Designing a minibinder against a VOC family protein

The target is a VOC family protein from Oligoflexus, possibly a single domain of it: MGTNIKVQTCLWFDSGAEAAAEFYAGLIKNSKVTETIMRDGKPLTVTVNLAGHEVMLLNGGPHFKLTEAASIMAICDDNADADRLYKAFIKNGGTESQCGWLKDRWNVSWQIVPAAFMKMASDKNPEKVARMMEAMMSMKQLDIVKLQKAFDGK

The starting binder is: MSDEERRREALARVGWILMYRLQKAAVAVDPDDPESRRRTAEELESIRRQARGTPFAPIVRRVIERILDEKLREAS

The predicted pose of the binder on its target:
Amino acid sequence: MGTNIKVQTCLWFDSGAEAAAEFYAGLIKNSKVTETIMRDGKPLTVTVNLAGHEVMLLNGGPHFKLTEAASIMAICDDNADADRLYKAFIKNGGTESQCGWLKDRWNVSWQIVPAAFMKMASDKNPEKVARMMEAMMSMKQLDIVKLQKAFDGK
Amino acid sequence: MSDEERRREALARVGWILMYRLQKAAVAVDPDDPESRRRTAEELESIRRQARGTPFAPIVRRVIERILDEKLREAS
């Protein structure tokens, strides 16, 4: 596969892309800030590698606003990491939405998802999946213990 | 991954989307604003259509009926 195309995601920020990049990189394992481009002595773009996914954060000003139409999904093999990530976003100015969705203080939409939820959601038994999905309807943060109980019929 | 597993994966994601859209609609509606109620009713009908033919249709119907009863009745 000898392609010369490089693809990365660009997110428009009002301001604070540099603080956001440092926050994400410190929070998400195997992540780091890879580039900062300056203009007039201020950060214009900050590129962060988020667990292998390259994202460029652009300090573009208040012209555009991010919406839930685009989100970053963090699928966490370790349930403790899912809990840690979710709570860290909320503690640092984020706003809860529903069903594992949140908006961080820079208006970026996230889905914080335990891998165990994804595995249960793909189960062969549609009644187990439906019970779990119904339990999710009342949740802001995904509670994997309660989801598992509903899945199991308890 | 087999074709059956891919189909189950896709179905699970549809279920997740349906639940999110339902909850978002229920939280966002302003029951005192007729325009908000109208937009929400349209969204709920769209969700009902998306759920058709999936195992989620019964739960989607139950939740929609609850939202209609609790949020879209005339404001008192």
């Amino acid at each position: 596969m000898g392609t010369n195309i490089k693809v990365q995601t660009c997110l428009w920020f009002d301001s604070g892309a540099e603080a956001a990049a440092e926050f994400y990189a410190g929070l998400i394992k195997n992540s780091k800030v890879t580039e900062t481009i300056m203009r007039d002595g201020k950060p214009l773009t900050v590129t962060v590698n988020l667990a292998g996914h390259e994202v460029m954060l652009l300090n573009g000003g208040p012209h555009f606003k991010l919406t839930e139409a685009a989100s970053i999904m963090a699928i966490c093999d370790d349930n403790a990491d899912a809990d840690r990530l979710y709570k860290a976003f909320i503690k640092n100015g984020g706003t809860e939405s529903q069903c594992g969705w949140l908006k961080d203080r820079w208006n970026v939409s996230w889905q914080i998802v335990p891998a165990a939820f994804m595995k249960m959601a793909s189960d062969k038994n549609p009644e187990k999946v439906a019970r779990m999905m119904e339990a999710m309807m009342s949740m802001k943060q995904l509670d994997i213990v309660k989801l598992q109980k509903a899945f199991d019929g308890k | 991954m087999s074709d059956e597993e891919r189909r189950r994966e896709a179905l699970a994601r549809v279920g997740w989307i349906l639940m999110y859209r339902l909850q978002k609609a229920a939280v966002a509606v302003d029951p005192d604003d007729p325009e908000s109620r109208r937009r929400t009713a349209e969204e709920l009908e769209s969700i009902r259509r998306q759920a058709r033919g999936t195992p989620f249709a019964p739960i989607v119907r139950r939740v929609i009926e609850r939202i209609l009863d609790e949020k879209l009745r005339e404001a008192s």

All structures and changes in binding described here are computed predictions, and none has been checked by measurement.

What do Q23R, K24E and R62Q do to the starting binder? In its first helix, Q23 lies against target Q98, C99 and M137, and K24 forms a salt bridge with target E68. In the third helix, R62 pairs with target E134. Predicted affinity is essentially unchanged, so the starting design stays. R23 keeps the old contacts and adds a hydrogen bond to Q98, while E24 bonds to target S97, perhaps offsetting the lost salt bridges.

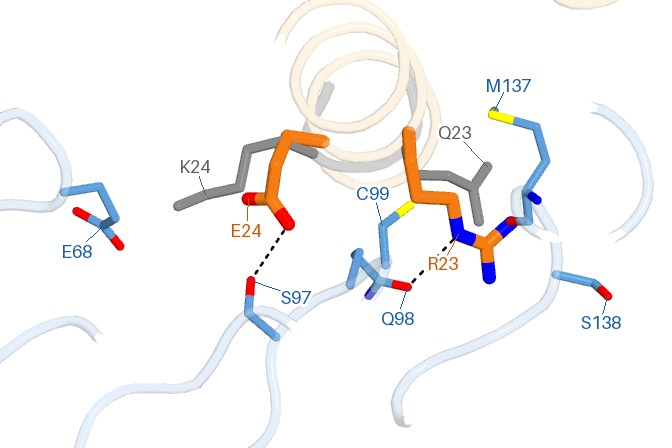
Q23R and K24E near target E68, S97, Q98 and M137, with old side chains gray, new ones orange and target residues blue. In every panel, a dashed line is a polar contact in that particular model; a bond that most other predictions lack is treated as absent in the text.

How does the binder respond to R8N, F56W and I59K? R8 hydrogen-bonds to the backbone of target S122, F56 rests on target V129 and M133, and I59 meets target E134. The variant is expected to be a weaker binder. It cannot be placed reliably on the target, leaving the cause open.

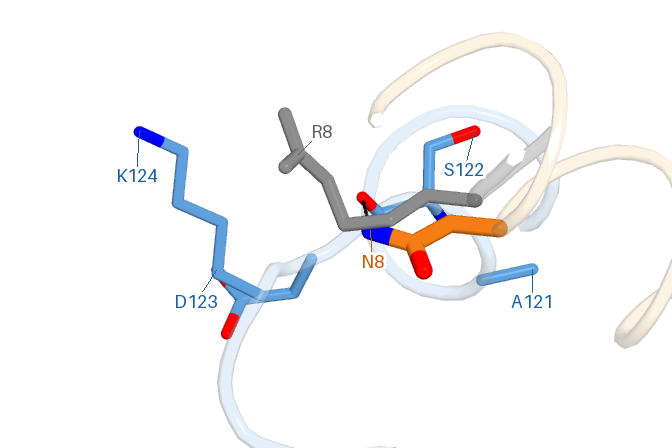
R8N beside target S122 and K124.

What about E9R, Y20F and R62Y? E9 grazes target M118 and S122, Y20 sits against target W101, and R62 has its salt bridge. Predicted affinity holds about level, and the mutations are not kept. Phenylalanine preserves an aromatic ring at 20, but the binding geometry is too uncertain to show whether that matters.

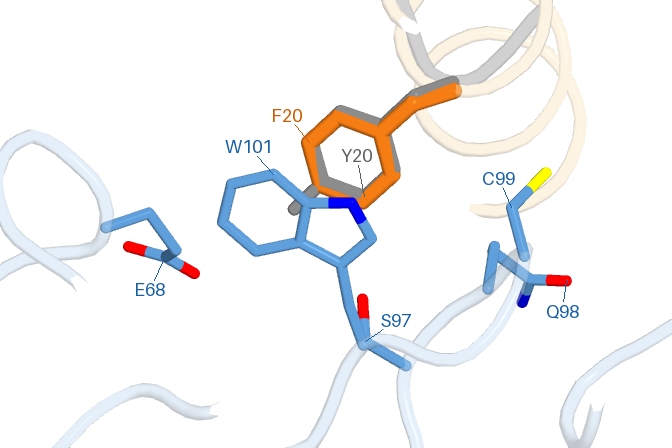
Y20F near target Q98, C99 and W101.

What follows from A12G, Y20L and F56K? A12 nestles against target A121, while the rings of Y20 and F56 cover target W101 and the V129/M133 patch. The combination is expected to reduce affinity. No dependable model of the complex emerges, though glycine can destabilize a helix and lysine is a poor match for a nonpolar patch.

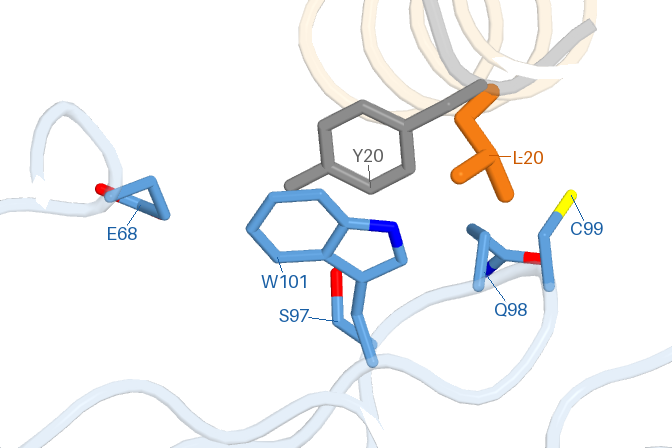
Y20L near target C99 and W101, overlaid on the earlier design's pose.

How do A12R, F56M and R62E fare? They replace the alanine facing target A121, the ring on V129 and M133, and the partner of E134. Predicted affinity falls, and the starting design remains the best so far. The binder's placement is unclear, but arginine may be too long for the space at 12.

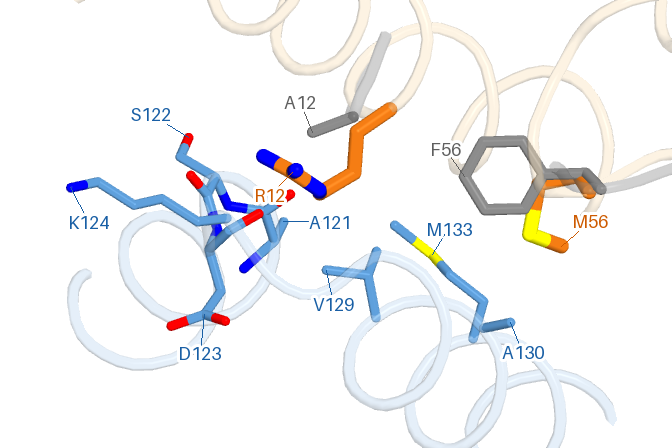
A12R and F56M near target A121, S122, V129 and M133, overlaid on the earlier design's pose.

What happens when R62E comes with Q23K and I59L? Q23 hydrogen-bonds to the backbone of target M137, and both I59 and R62 contact target E134. This set is expected to enhance affinity and becomes the best design so far. K23 retains the backbone bond, and L59 reaches target A130 as well as E134, possibly fitting that helix better. E62 puts a negative charge beside E134, so the gain may come despite it.

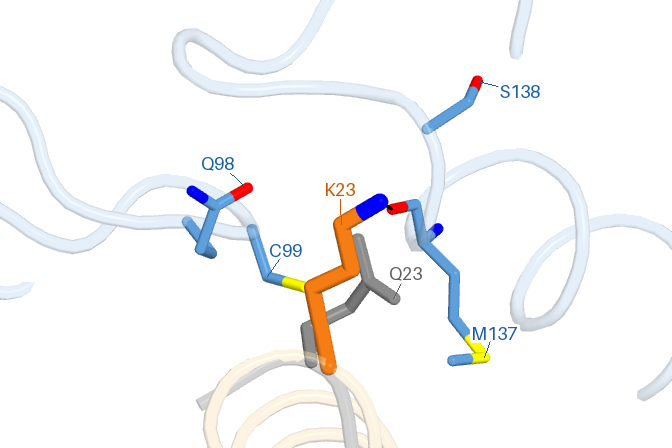
Q23K beside target Q98, C99 and M137.

Where do A12L, K23L and L59Y take this design? A12 touches target A121, K23 bonds to the M137 backbone, and L59 lies on A130 and E134. Predicted affinity drops sharply. The new contacts are uncertain, but leucine cannot supply a side-chain hydrogen bond at 23, and the added bulk at 12 may crowd the target.

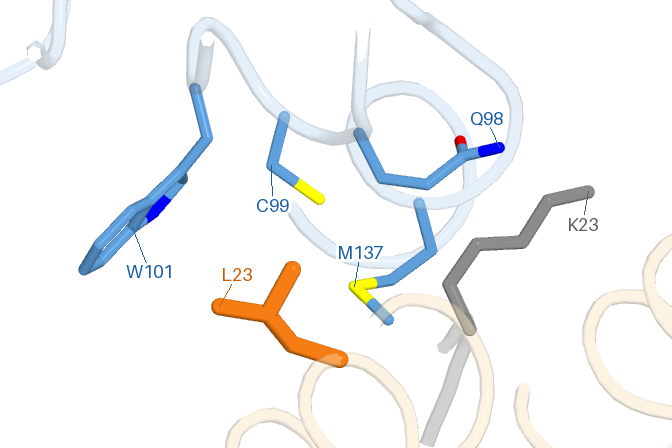
K23L near target Q98, C99 and M137.

What comes of A12N, W16M and K23Y? Flanked by A12 on target A121 and K23 on Q98 and M137, W16 fills a site lined by target W101, V113, F117 and M136 and bonds to the backbone of C99. The variant is expected to be a much weaker binder. Its position is unresolved, though methionine offers neither tryptophan's ring nor its hydrogen-bond donor.

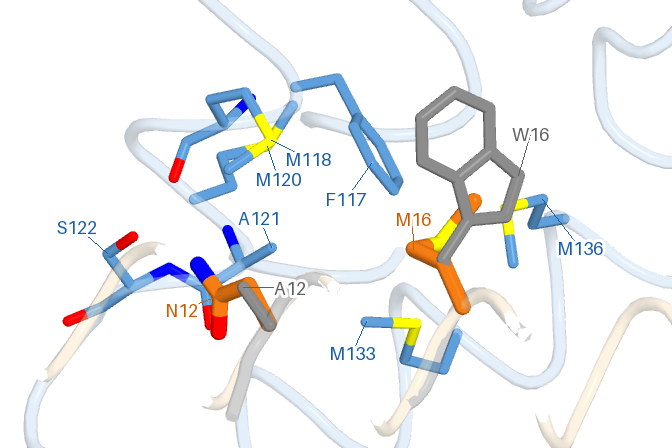
W16M and A12N near target F117, A121 and M136, overlaid on the earlier design's pose.

How do R13K, Y20Q and L59K affect binding? R13 skims target M73, I75 and M118. Y20 here bonds to target S97 and lies against Q98 and W101, while L59 meets A130 and E134. Predicted affinity falls steeply. With no trustworthy geometry, losing the ring beside W101 and the nonpolar side chain at 59 are only possible explanations.

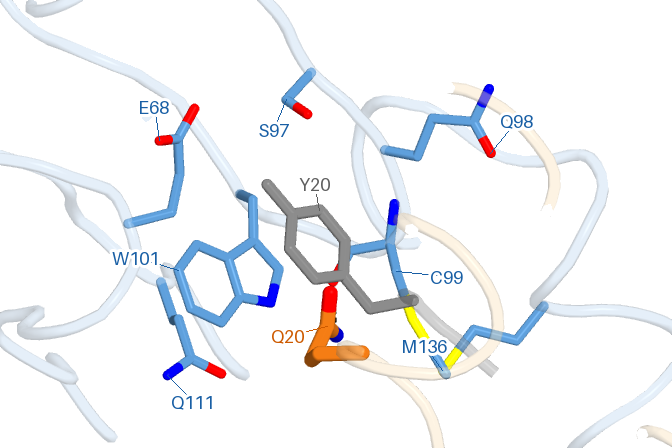
Y20Q near target S97, Q98 and W101.

What is the effect of W16Y, K24M and R61E? W16 occupies the site around target V113 and F117, K24 pairs with target E68, and R61 has no lasting target contact. Predicted affinity rises greatly, and all three are carried forward. Y16 keeps the bond to the C99 backbone, gives up W101 and gains target M73 and M118. M24 settles against target Q98, while E61 stays clear of the target. Tyrosine may fit this largely nonpolar pocket better, although its share of the gain cannot be separated out.

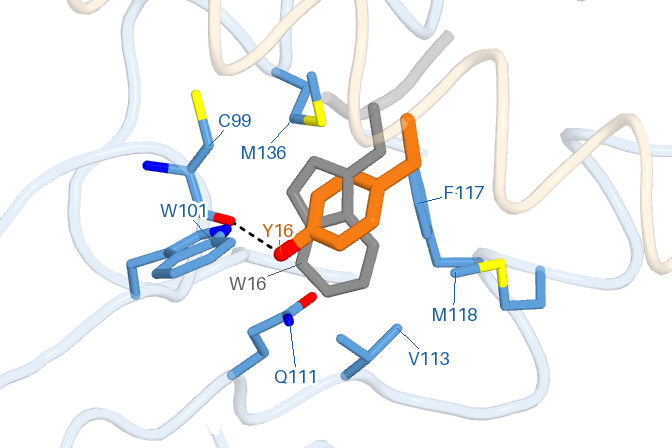
W16Y among target C99, V113, F117, M118 and M136.

What do R8W, E9L and Y16V make of the updated design? R8 bonds to target S122 and leans on K124, E9 brushes S122, and Y16 fills the pocket. They are expected to reduce affinity greatly. The complex is poorly defined, but valine would probably leave the pocket partly empty and cannot reproduce tyrosine's bond to C99.

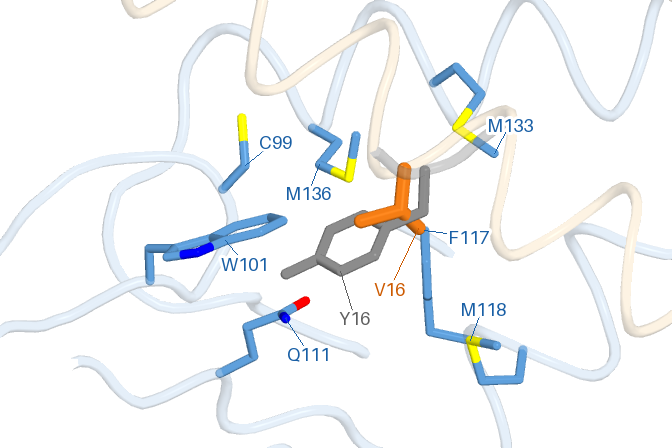
Y16V near target C99, F117, M118 and M136.

And A12E, M19D and L22H? A12 meets target A121 and S122, M19 lies among target M133, M136 and M137, and L22 just reaches M137. A much weaker binder is expected. No clear binding arrangement is found, though burying aspartate among methionines would be costly, since they cannot compensate for its charge.

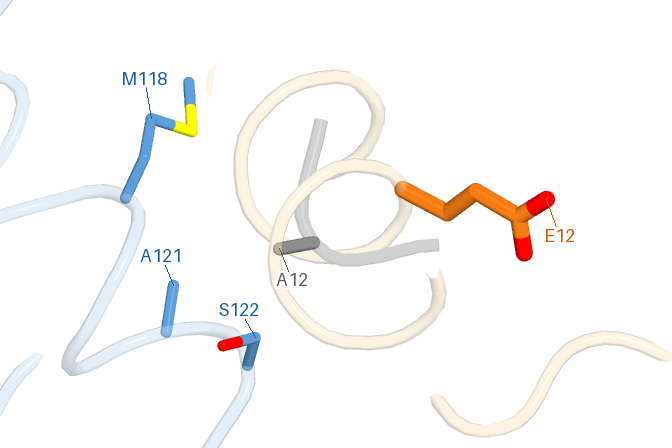
A12E near target M118, A121 and S122, overlaid on the earlier design's pose.

What results from Y16K, M19A and K23M? These successive turns of the first helix contact the target's F117 pocket, its methionine cluster and its M137 backbone. Predicted affinity falls a long way. The pose is doubtful, but chemistry suggests a charge in the pocket, a gap at 19 and a missing hydrogen bond at 23.

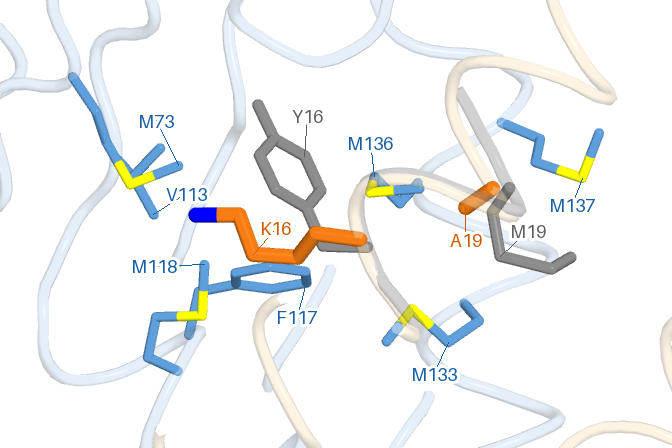
Y16K and M19A near target F117, M133, M136 and M137, overlaid on the earlier design's pose.

How does the first helix take R8H, A12Y and I17Y? R8 and A12 both meet target S122, and I17 lightly touches target W101 and Q111. The set is expected to reduce affinity substantially. Its contacts cannot be read reliably, though a ring at 12 could push the helix away from the target.

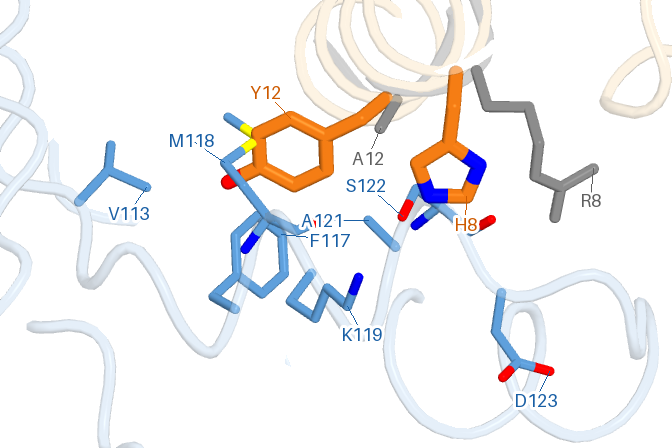
A12Y and R8H near target M118, A121 and S122, overlaid on the earlier design's pose.

What changes with R8E, A12F and Y20W? R8 and A12 lie along target A121, S122 and K124, and Y20 rests on C99 and W101. Again, the variant is expected to be a far weaker binder, with no settled placement. Crowding at 12 is plausible, though the charge reversal at 8 or the larger ring at 20 could also contribute.

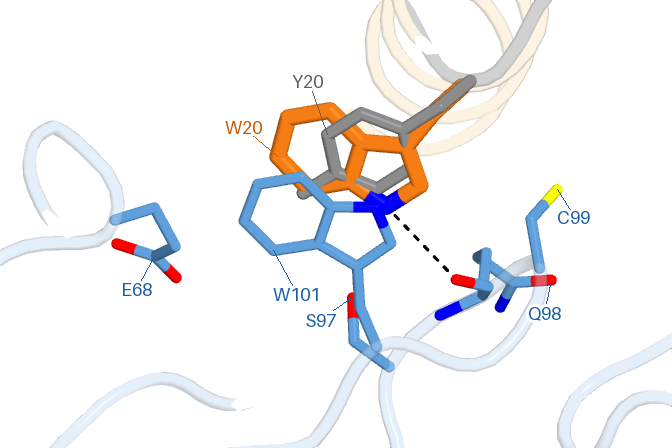
Y20W near target Q98, C99 and W101.

What do R8S, F56N and E62Q bring? R8 contacts target S122 and K124, F56 now only grazes A121, V129 and M133, and E62 sits near the like-charged E134. Predicted affinity falls. S8 still bonds to the S122 backbone but loses arginine's packing, N56 merely brushes V129, and binder V63 slips off target M137. These losses may outweigh any relief from removing the charge at 62.

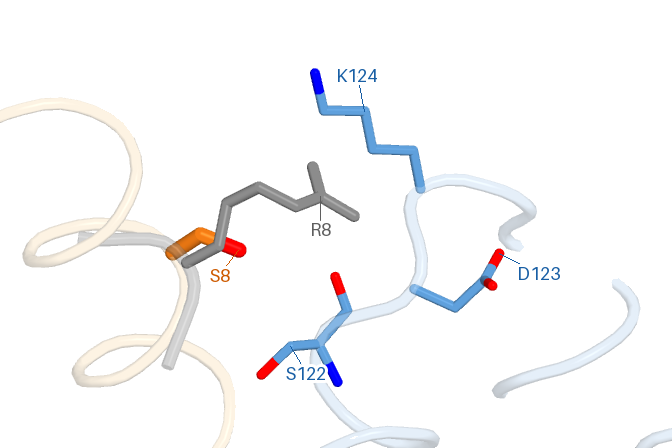
R8S beside target S122, D123 and K124.

How do E4Q, Y16Q and Y20F play out? E4 makes no regular target contact, Y16 sits in the pocket, and Y20 touches target C99 and W101. They are expected to reduce affinity severely. The structure is uncertain, but Y20F appeared earlier in a variant with little predicted change, which points toward the lost ring at 16.

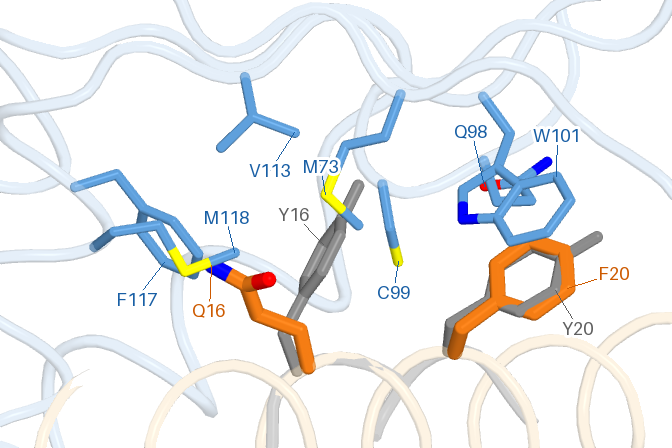
Y16Q and Y20F near target C99, W101, V113 and F117, overlaid on the earlier design's pose.

What happens with R7Q, Y20H and A26E? Neither R7 nor A26 consistently touches the target, while Y20 lies on target C99 and W101. The variant is expected to be a stronger binder and becomes the best design so far. H20 preserves that packing and adds a hydrogen bond to W101, a likely source of the gain. Q7 and E26 remain off the interface but could help indirectly.

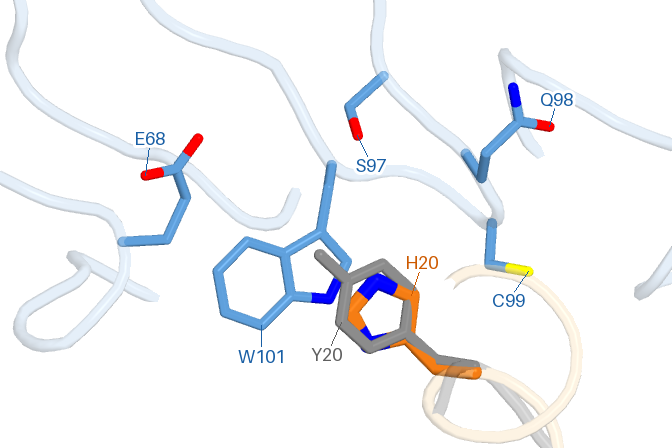
Y20H beside target C99 and W101.

What is the outcome of A12V, Y16I and L59F? A12 meets target A121 and S122, Y16 spans the pocket, and L59 touches A130. Predicted affinity falls heavily. V12 adds target M118, and F59 shifts onto M133, E134 and M137. I16, however, reaches only V113 and F117 and loses the bond to C99, while H20 loses its bond to W101. The extra contacts apparently cannot make up for an underfilled pocket.

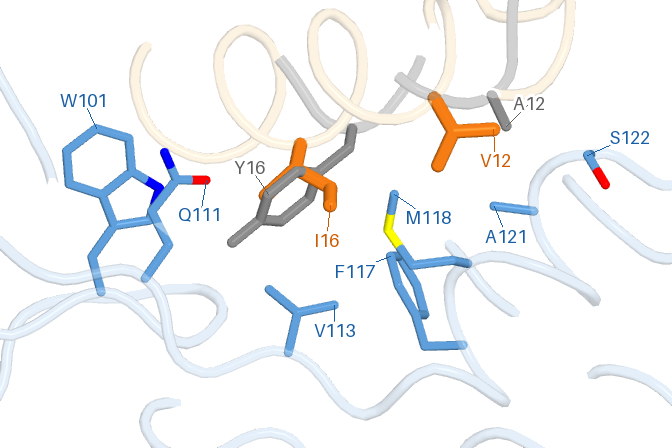
Y16I and A12V near target V113, F117, M118 and A121.

The best design overall carries R7Q, W16Y, Y20H, Q23K, K24M, A26E, I59L, R61E and R62E, and is expected to be a much stronger binder than the start: MSDEERQREALARVGYILMHRLKMAEVAVDPDDPESRRRTAEELESIRRQARGTPFAPLVEEVIERILDEKLREAS

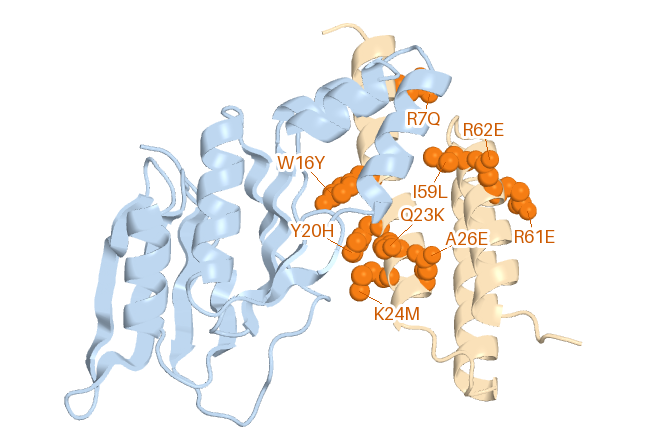
The final complex, with the target pale blue, the binder pale orange and side chains that differ from the start as orange spheres.

What does this target want from a binder? The predictions favor an interface carried mainly by the first helix, with the caveat that no mutation was tested alone. At binder position 16 they favor tyrosine, which fills the nonpolar pocket and bonds to the backbone of target C99. They also favor small alanine at 12, methionine at 19 against the target's methionines, histidine at 20 beside W101, and a long hydrogen-bond donor such as lysine at 23. R8 holds the edge at target S122, and M24 and V27 cover Q98. The third helix adds nonpolar support from F56, L59 and V63, while binder R66 pairs with target E134, whose salt bridge to position 62 appears dispensable. The predictions argue against larger side chains at 12, nonaromatic ones at 16, purely nonpolar ones at 23, and charges facing the target's nonpolar patches.